User: I have a nanobody designed against a DUF3781 domain-containing protein from Ruminococcus. How does it sit on the target?

Target sequence: MKDNIELLKHIDELHTTDMGELRIARNTGCAPANAVEFCREIITDCDAVITRRGKNFYALCGGIEITVNASSFTIITAHKHRENIDN

Starting nanobody: EVQLVESGGGLVQPGGSLRLSCAASGGTSRSNFMGWFRQAPGKEREFVAAIDTKSGSGAYADSVKGRFTISADNSKNTAYLQMNSLKPEDTAVYYCAKIRGGNWGDWGQGTLVTVSS

The two are predicted to dock like this:
């Protein structure tokens, strides 16, 4: 499936809730007012890997994973992707 | 900044074909996406097609699926829109676009396509 281009088709429909903006900002360090733009830049990056799993798209780039509902194009969350590293 | 130059528009009869070209130059971009949009008089600009130039995968608006094909030649930094089985409702100014800042932000000047008998 061509998940990257299918999500791109709806890039201008991406949105989130007020609580989503705060959650994304807390999890990633971006300013809350920039939460959607931050996610769009990640999703459209040439290194982004996008997959569809169940009801959601998952976009991974630069250690950030973004979850987007595939029906509403609501950004559910963004967070730093944990690596399998032990100290 | 990226410069985008469209070409290939013109007057064609219904059922005819045209091929649009969009040459990109200058600027830098973190995105591999190129797209085509169109705007008919009195209507909002609408999505037509987009391509991921890295994979070659394309997506289309429902109104053009099966009739239009998007492609890219990365050695020329050029995207193409092959338009077949043209209808009067395809009449519009066609714009090429690239992603900037996470959304379609770099646009060409447009090329007019008129489909009329």
């Amino acid at each position: 499936m061509k998940d990257n281009i299918e999500l791109l088709k709806h890039i201008d429909e991406l949105h989130t809730t007020d609580m989503g903006e705060l959650r994304i900002a807390r999890n990633t360090g971006c300013a809350p007012a920039n939460a959607v733009e931050f996610c769009r830049e990640i999703i459209t990056d040439c290194d982004a890997v996008i997959t569809r799993r169940g009801k959601n798209f998952y976009a991974l780039c630069g250690g950030i994973e973004i979850t987007v509902n595939a029906s509403s194009f609501t950004i559910i969350t963004a967070h730093k992707h944990r690596e399998n590293i032990d100290n | 900044e990226v410069q985008l130059v469209e070409s290939g528009g013109g007057l064609v009869q219904p059922g005819g074909s045209l091929r649009l070209s969009c040459a990109a130059s200058g600027g830098t971009s973190r995105s591999n996406f190129m797209g085509w949009f169109r705007q008919a008089p009195g209507k909002e600009r609408e999505f037509v097609a987009a391509i991921d130039t890295k994979s070659g995968s394309g997506a289309y608006a429902d109104s053009v699926k099966g009739r239009f094909t998007i492609s890219a030649d990365n050695s020329k930094n050029t995207a193409y829109l092959q338009m077949n089985s043209l209808k009067p409702e395809d009449t519009a100014v066609y714009y090429c676009a690239k992603i900037r800042g996470g959304n379609w932000g770099d646009w060409g000047q447009g090329t007019l396509v008129t489909v009329s008998s």

Expert: Numbering sequentially along each chain, rather than by an antibody scheme, the binder's Phe33 in CDR1 and Ile99 in CDR3 rest on the target's helical Leu8 and Thr44, with Phe33 also reaching Ile5. Binder Arg30 forms salt bridges with the target's loop residues Asp45 and Asp47, while framework Phe47 and Tyr60 meet target Lys9. All structures and outcomes here are model predictions, untested by experiment.

User: I need something at least as good as the start. Does Phe33Tyr with Lys54Asn and Gly102Ser clear that bar?

Expert: No, it is predicted to fall short. Phe33 lies against the target's Ile5, Leu8 and Thr44, whereas Lys54 in CDR2 and Gly102 in CDR3 only graze the target. The variant has no reliable pose, so contacts cannot explain the loss.

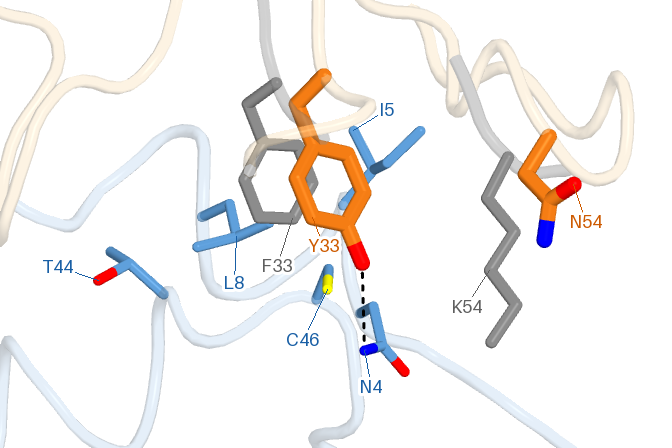
Phe33Tyr and Lys54Asn by target Ile5, Leu8 and Cys46, with old side chains gray, new ones orange and target residues blue. Dashes in these pictures mark polar contacts in a single prediction; the discussion ignores those that don't recur across predictions.

User: Could Phe33Leu, Lys54Leu and Gly101Asn give a tighter hold?

Expert: No, the modelled hold is looser, with no dependable placement. Leucine may cover the target's Ile5 and Leu8 less fully than a ring does, though the other substitutions could also contribute.

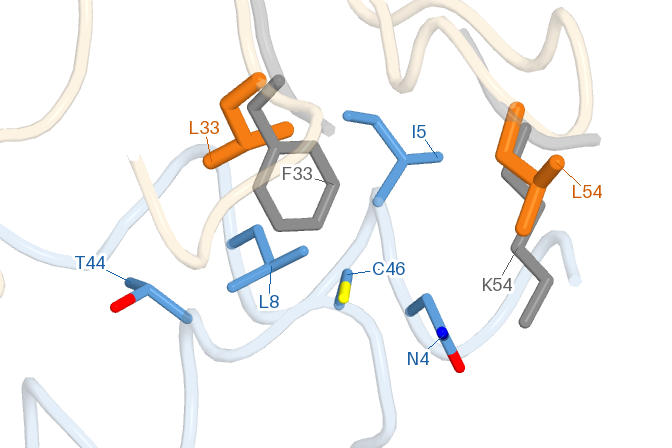
Phe33Leu and Lys54Leu near target Ile5, Leu8, Thr44 and Cys46.

User: Does Gly58Tyr with Ala59Asn and Ile99Phe gain or lose affinity?

Expert: It loses a great deal of predicted affinity. The small Ala59 in CDR2 fits against target Ile5 and Lys9, and Ile99 against Leu8 and Thr44. All three replacements are larger, so crowding is plausible, but no trustworthy pose confirms it.

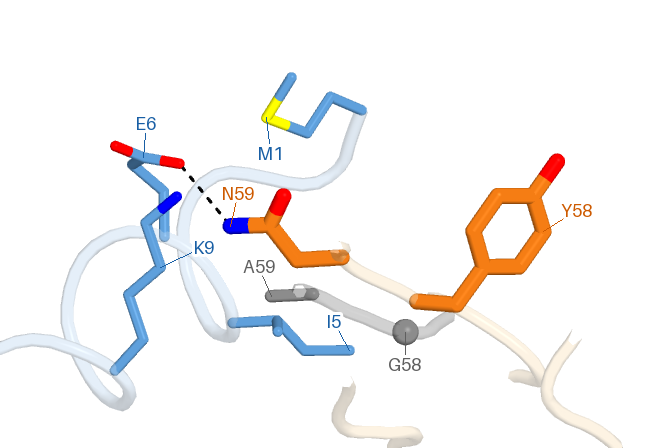
Ala59Asn and Gly58Tyr beside target Ile5, Glu6 and Lys9.

User: Which way does affinity move with Gly101Tyr, Gly102Gln and Asn103His?

Expert: Sharply downward in the prediction, leaving the pose uncertain. Both CDR3 glycines skim the target helix carrying Glu41, and Asn103 touches target Asp12. Large side chains may leave the loop too little room.

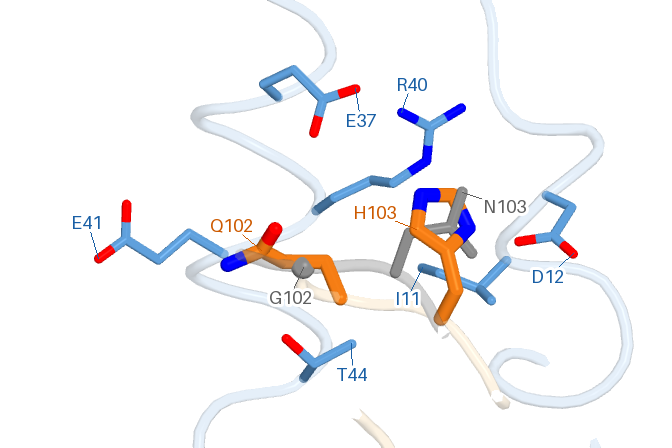
Gly102Gln and Asn103His near target Asp12, Arg40 and Glu41.

User: How does Phe33Tyr with Thr53Pro and Lys54Asn stack up against the start?

Expert: Ahead of it in predicted binding, so this becomes the working design. Tyr33 keeps the packing on target Ile5, Leu8 and Thr44 and adds a hydrogen bond to Asn4. Asn54 still just brushes target Cys46, and position 53 makes no lasting contact. The first design had Gly102Ser in place of Thr53Pro, so context matters; proline may steady CDR2.

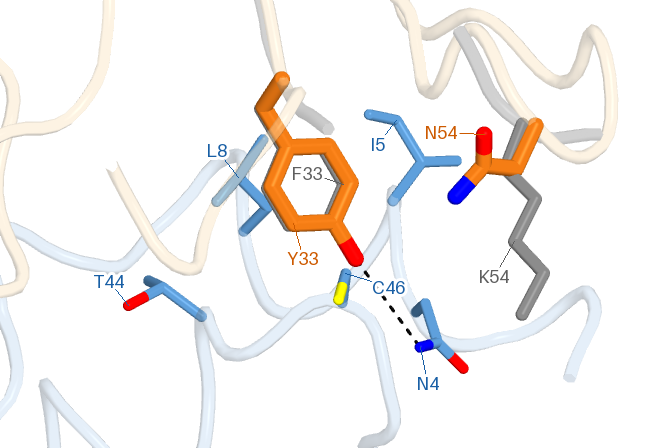
Phe33Tyr and Lys54Asn with target Asn4, Ile5, Leu8, Thr44 and Cys46.

User: I only have budget for improvements. Does Asp52Pro with Ile99Asp and Gly102Lys qualify?

Expert: It doesn't; computed binding goes down. The nanobody sits differently, with Pro52 leaving target Ile5 for Asp18 and Leu22, and Asp99 leaving Thr44 for the target's Pro32 and Ala33. Lys102 skims target Ala31 and Asn34. Putting a charge where isoleucine packed may disfavor the original site.

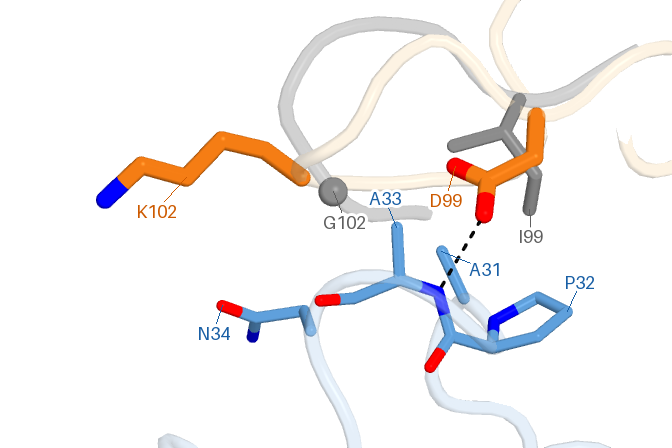
Ile99Asp and Gly102Lys by target Ala31, Pro32, Ala33 and Asn34, with the old binder overlaid on the new pose.

User: Does Asp52Asn with Gly58Arg and Gly102Ser at least match the working design?

Expert: Yes, it is predicted to surpass it, and all three carry forward. Asp52 in CDR2 hardly reached the target, but Asn52 hydrogen bonds to its Asp3 and Cys46 backbone and packs on Ile5. Removing a negative charge plausibly suits this acidic area. Ser102 hydrogen bonds to target Glu37 and lies against Arg40 and Glu41, while Arg58 stays peripheral. Binder Ser55 also engages target Asp3, though Arg30 loses its bonds to target Cys46 and Asp47. No single substitution can take the credit.

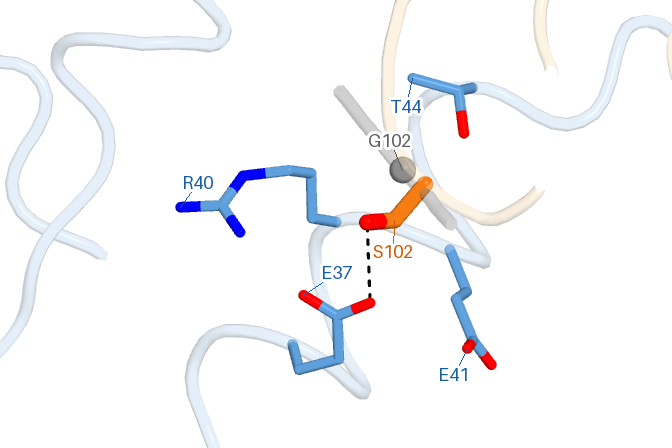
Gly102Ser beside target Glu37, Arg40, Glu41 and Thr44.

User: Could Asn32Ile, Ser55Leu and Ser57Lys tighten the hold?

Expert: No, a far looser hold is expected, without a credible pose. Asn32 makes little contact, but Ser55 hydrogen bonds to target Asp3, and Ser57 to the backbone of Asp3 and Ile5. Longer side chains lacking hydroxyls probably spoil that close fit.

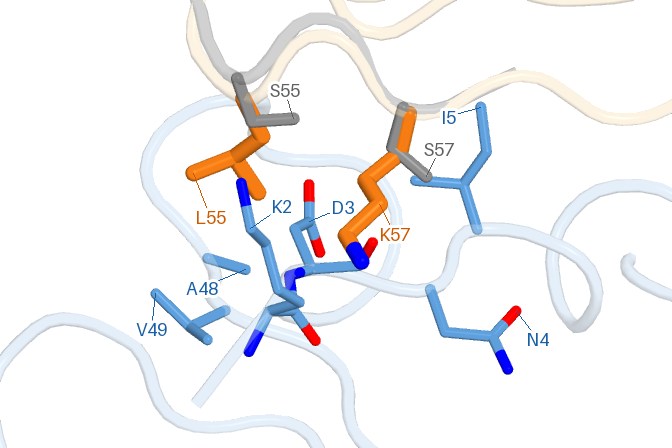
Ser57Lys and Ser55Leu near target Asp3 and Ile5, with the variant overlaid on the earlier pose.

User: Is affinity gained or lost with Ser102Ala and Trp104Leu?

Expert: Predicted affinity drops heavily, and the placement becomes unreliable. Alanine lacks the hydroxyl that Ser102 offers target Glu37. Trp104 only brushes target Leu8 here, but it might support the shape of CDR3, so either change could matter.

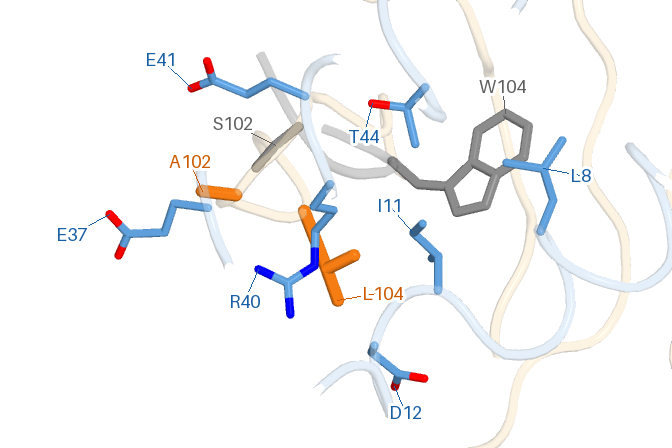
Ser102Ala and Trp104Leu near target Leu8, Glu37 and Arg40.

User: Where do Ser102Leu and Asn103Ser take affinity?

Expert: Far downward, the model predicts, with no settled pose. Leucine would put a greasy side chain among the target's charged Glu37, Arg40 and Glu41. Serine may also be too short to copy Asn103, which packs on target Ile11 and hydrogen bonds to Asp12.

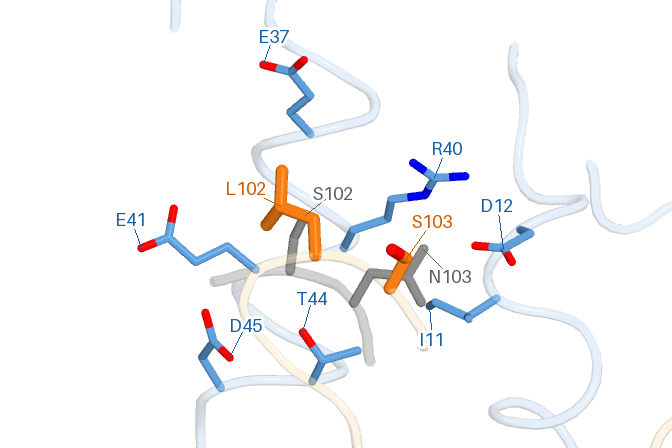
Ser102Leu and Asn103Ser near target Ile11, Asp12, Glu37 and Arg40.

User: How does Ser31Ile with Ser55Asp and Gly101Phe compare with the working design?

Expert: Far behind on predicted binding. Isoleucine cannot reproduce the Ser31 hydrogen bond to the target's Thr44 backbone, Asp55 would face the like-charged target Asp3, and Phe101 adds considerable bulk. Without a firm pose, these remain possibilities.

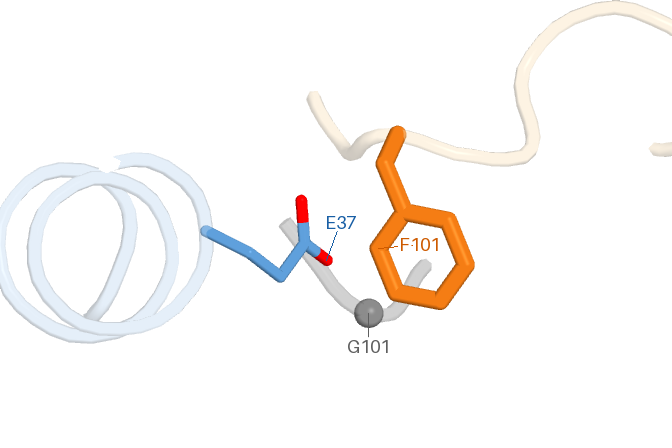
Gly101Phe near target Glu37, with the variant overlaid on the earlier pose.

User: Does Ser31Arg with Gly101Ser earn a place in my budget?

Expert: It doesn't; modelled binding falls steeply, and no convincing pose emerges. Ser31 bonds to the backbone of target Thr44, which Gly101 lightly touches. Arginine might seem suited to the nearby target Asp45, but may be too long for this spot. The contacts leave the cause open.

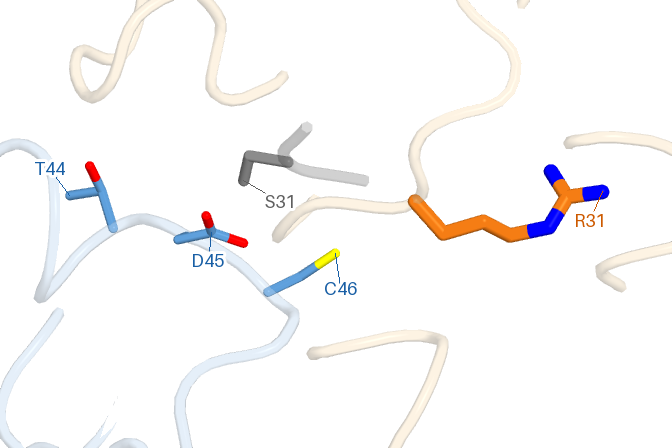
Ser31Arg by target Thr44, Asp45 and Cys46, with the variant overlaid on the earlier pose.

User: Is Asn52Ala with Arg58Gly and Ser102Gly at least as good as the working design?

Expert: No, it is predicted to fall well short, with an unresolved pose. It removes the side chains bonding to target Asp3 and Cys46 from position 52, and to Glu37 from position 102. Those losses seem likelier causes than losing the peripheral Arg58.

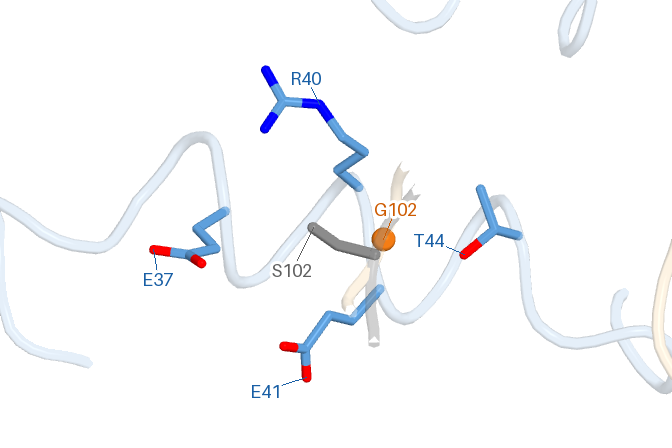
Ser102Gly beside target Glu37, Arg40 and Glu41.

User: Might Tyr33Ser, Ser102Leu and Asn103Phe grip more tightly?

Expert: No, the computed grip is much looser and the pose doubtful. Tyr33 spans the target's Ile5, Leu8, Thr44, Asp45 and Cys46, a surface serine could scarcely cover. The CDR3 changes also replace hydrogen-bonding groups with hydrophobic ones.

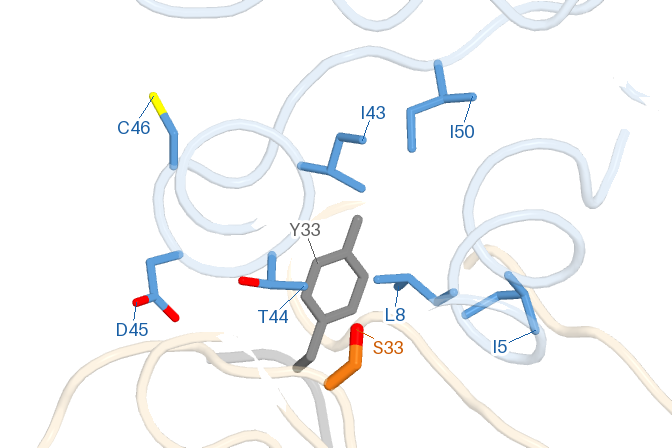
Tyr33Ser facing target Ile5, Leu8, Thr44 and Cys46.

User: Do Asn54Lys and Gly101Thr gain or lose affinity?

Expert: They gain predicted affinity, and both join the working design. Restoring Lys54 turns a hydrogen bond with target Asp47 into a salt bridge and adds packing on Cys46. Where glycine made little contact, Thr101 packs on target Glu41 and hydrogen bonds through its backbone to Thr44. Binder Ser31 gives up its bond to Thr44, so that bond appears dispensable here.

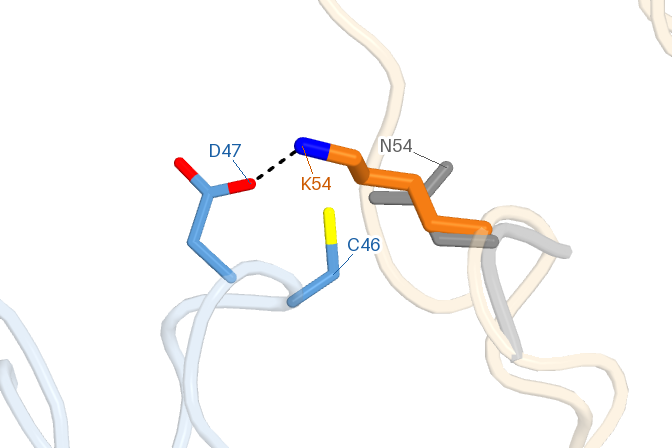
Asn54Lys beside target Cys46 and Asp47.

User: Which direction does affinity take with Arg58Gly and Asn103Arg?

Expert: Predicted affinity stays about where it is, so the working design stands. Arg103 trades packing on target Ile11 for salt bridges with Asp12 and Glu37, but lies against the like-charged Arg40, and binder Thr101 loses its contacts with Glu41 and Thr44. These effects may cancel. Gly58 grazes target Ile5 and Glu6 just as arginine did.

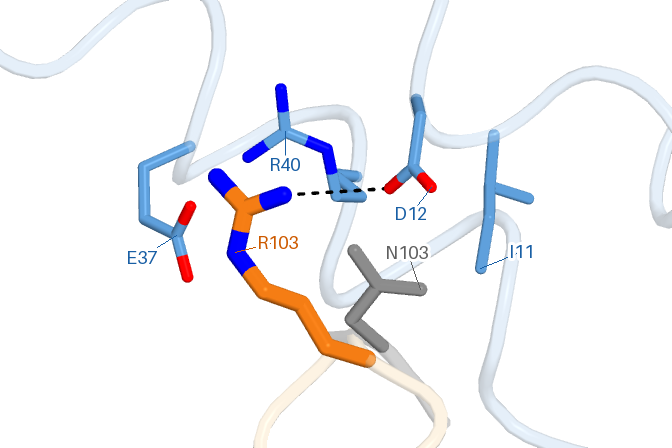
Asn103Arg among target Ile11, Asp12, Glu37 and Arg40.

User: How does Lys54Asn together with Arg58Gly and Asn103Arg stack up?

Expert: Roughly level with the working design in the prediction, and it is not carried forward. Asn54 reverts to a hydrogen bond with target Asp47, and Arg103 pairs with Asp12 while still beside Arg40. Only position 54 differs from the previous design, suggesting its salt bridge adds little and Thr101 may explain more of the earlier gain.

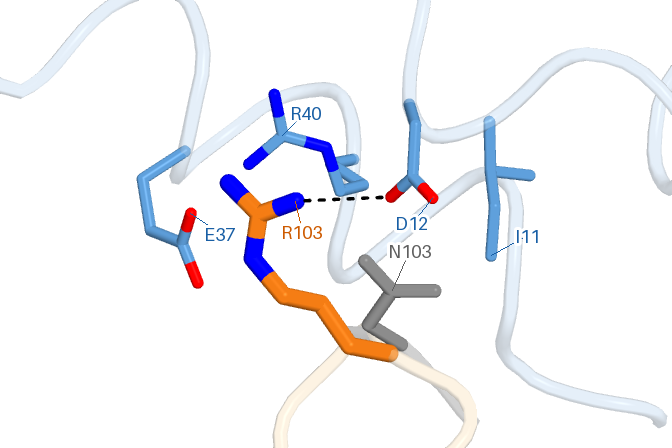
Asn103Arg near target Asp12, Glu37 and Arg40.

User: Would Tyr33Leu with Thr101Tyr and Ser102Tyr qualify as an improvement?

Expert: It wouldn't; expected binding goes far down, with no stable placement. Position 33 loses its ring over target Ile5 and Leu8, while bulky rings replace the compact residues against target Glu41. Both kinds of change accompanied earlier losses, but their effects cannot be separated.

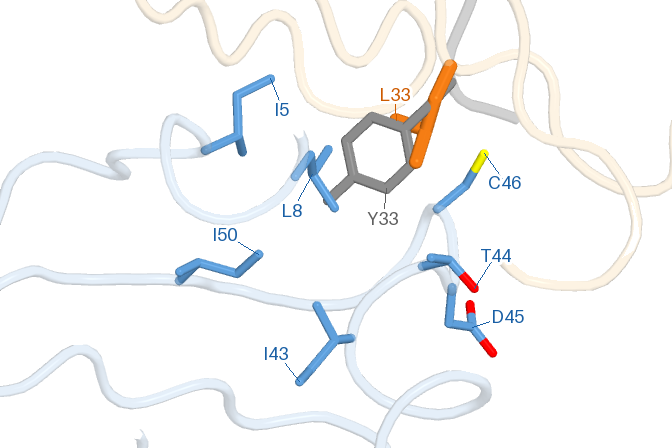
Tyr33Leu by target Ile5, Leu8, Thr44 and Cys46.

User: Does Asn32His with Arg58His meet the bar of the working design?

Expert: No, it misses by a wide margin in the prediction and has no reliable pose. Asn32 only skims target Thr44 and Cys46, and Arg58 only skims Ile5 and Glu6, so contacts don't explain the drop. Histidine might disturb the shape of either loop.

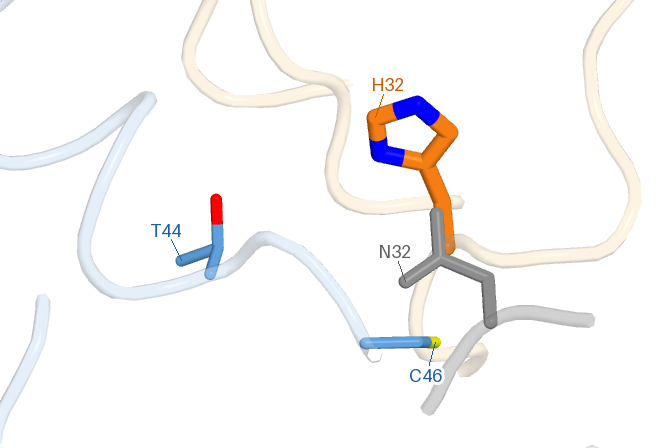
Asn32His near target Thr44 and Cys46.

User: Which design comes out best overall, and what does this target want?

Expert: The best is the working design reached with Asn54Lys and Gly101Thr, which has a confidently modelled interface and is predicted to bind far better than the start. It carries Phe33Tyr, Asp52Asn, Thr53Pro, Gly58Arg, Gly101Thr and Gly102Ser, with the original Lys54 restored.

Final sequence: EVQLVESGGGLVQPGGSLRLSCAASGGTSRSNYMGWFRQAPGKEREFVAAINPKSGSRAYADSVKGRFTISADNSKNTAYLQMNSLKPEDTAVYYCAKIRTSNWGDWGQGTLVTVSS

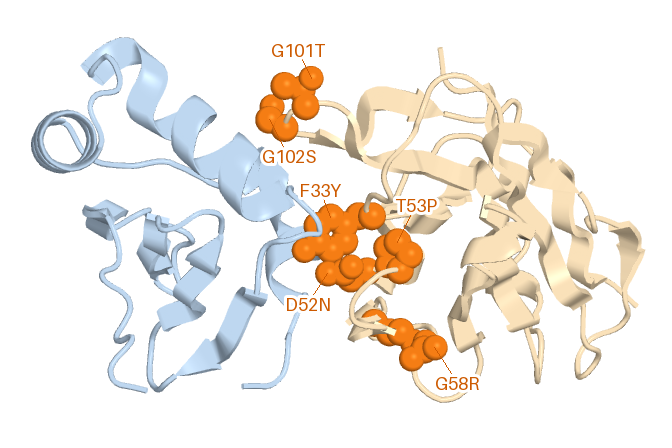
The final complex, with the target pale blue, the binder pale orange and side chains that differ from the start as orange spheres.

The predictions favor an aromatic ring at binder position 33 over the target's Ile5, Leu8 and Thr44, with hydrophobic Ile99 also on Thr44 and small Ala59 against Ile5 and Lys9. Around that core they favor compact, neutral hydrogen-bonding residues: Asn52, Ser55 and Ser57 by target Asp3, and Thr101 and Ser102 along the helix bearing Glu37, Glu41 and Thr44. Binder Arg30 pairs with target Asp45, and either lysine or asparagine at 54 can meet Asp47. There appears to be room for arginine or glycine at 58, and asparagine or arginine at 103.

The predictions argue against losing the ring at 33, adding bulk at 101 or 102, stripping the polar groups from 52, 55 and 57, or placing negative charge at 55 or 99. Because substitutions came in groups, these preferences are inferences from combinations.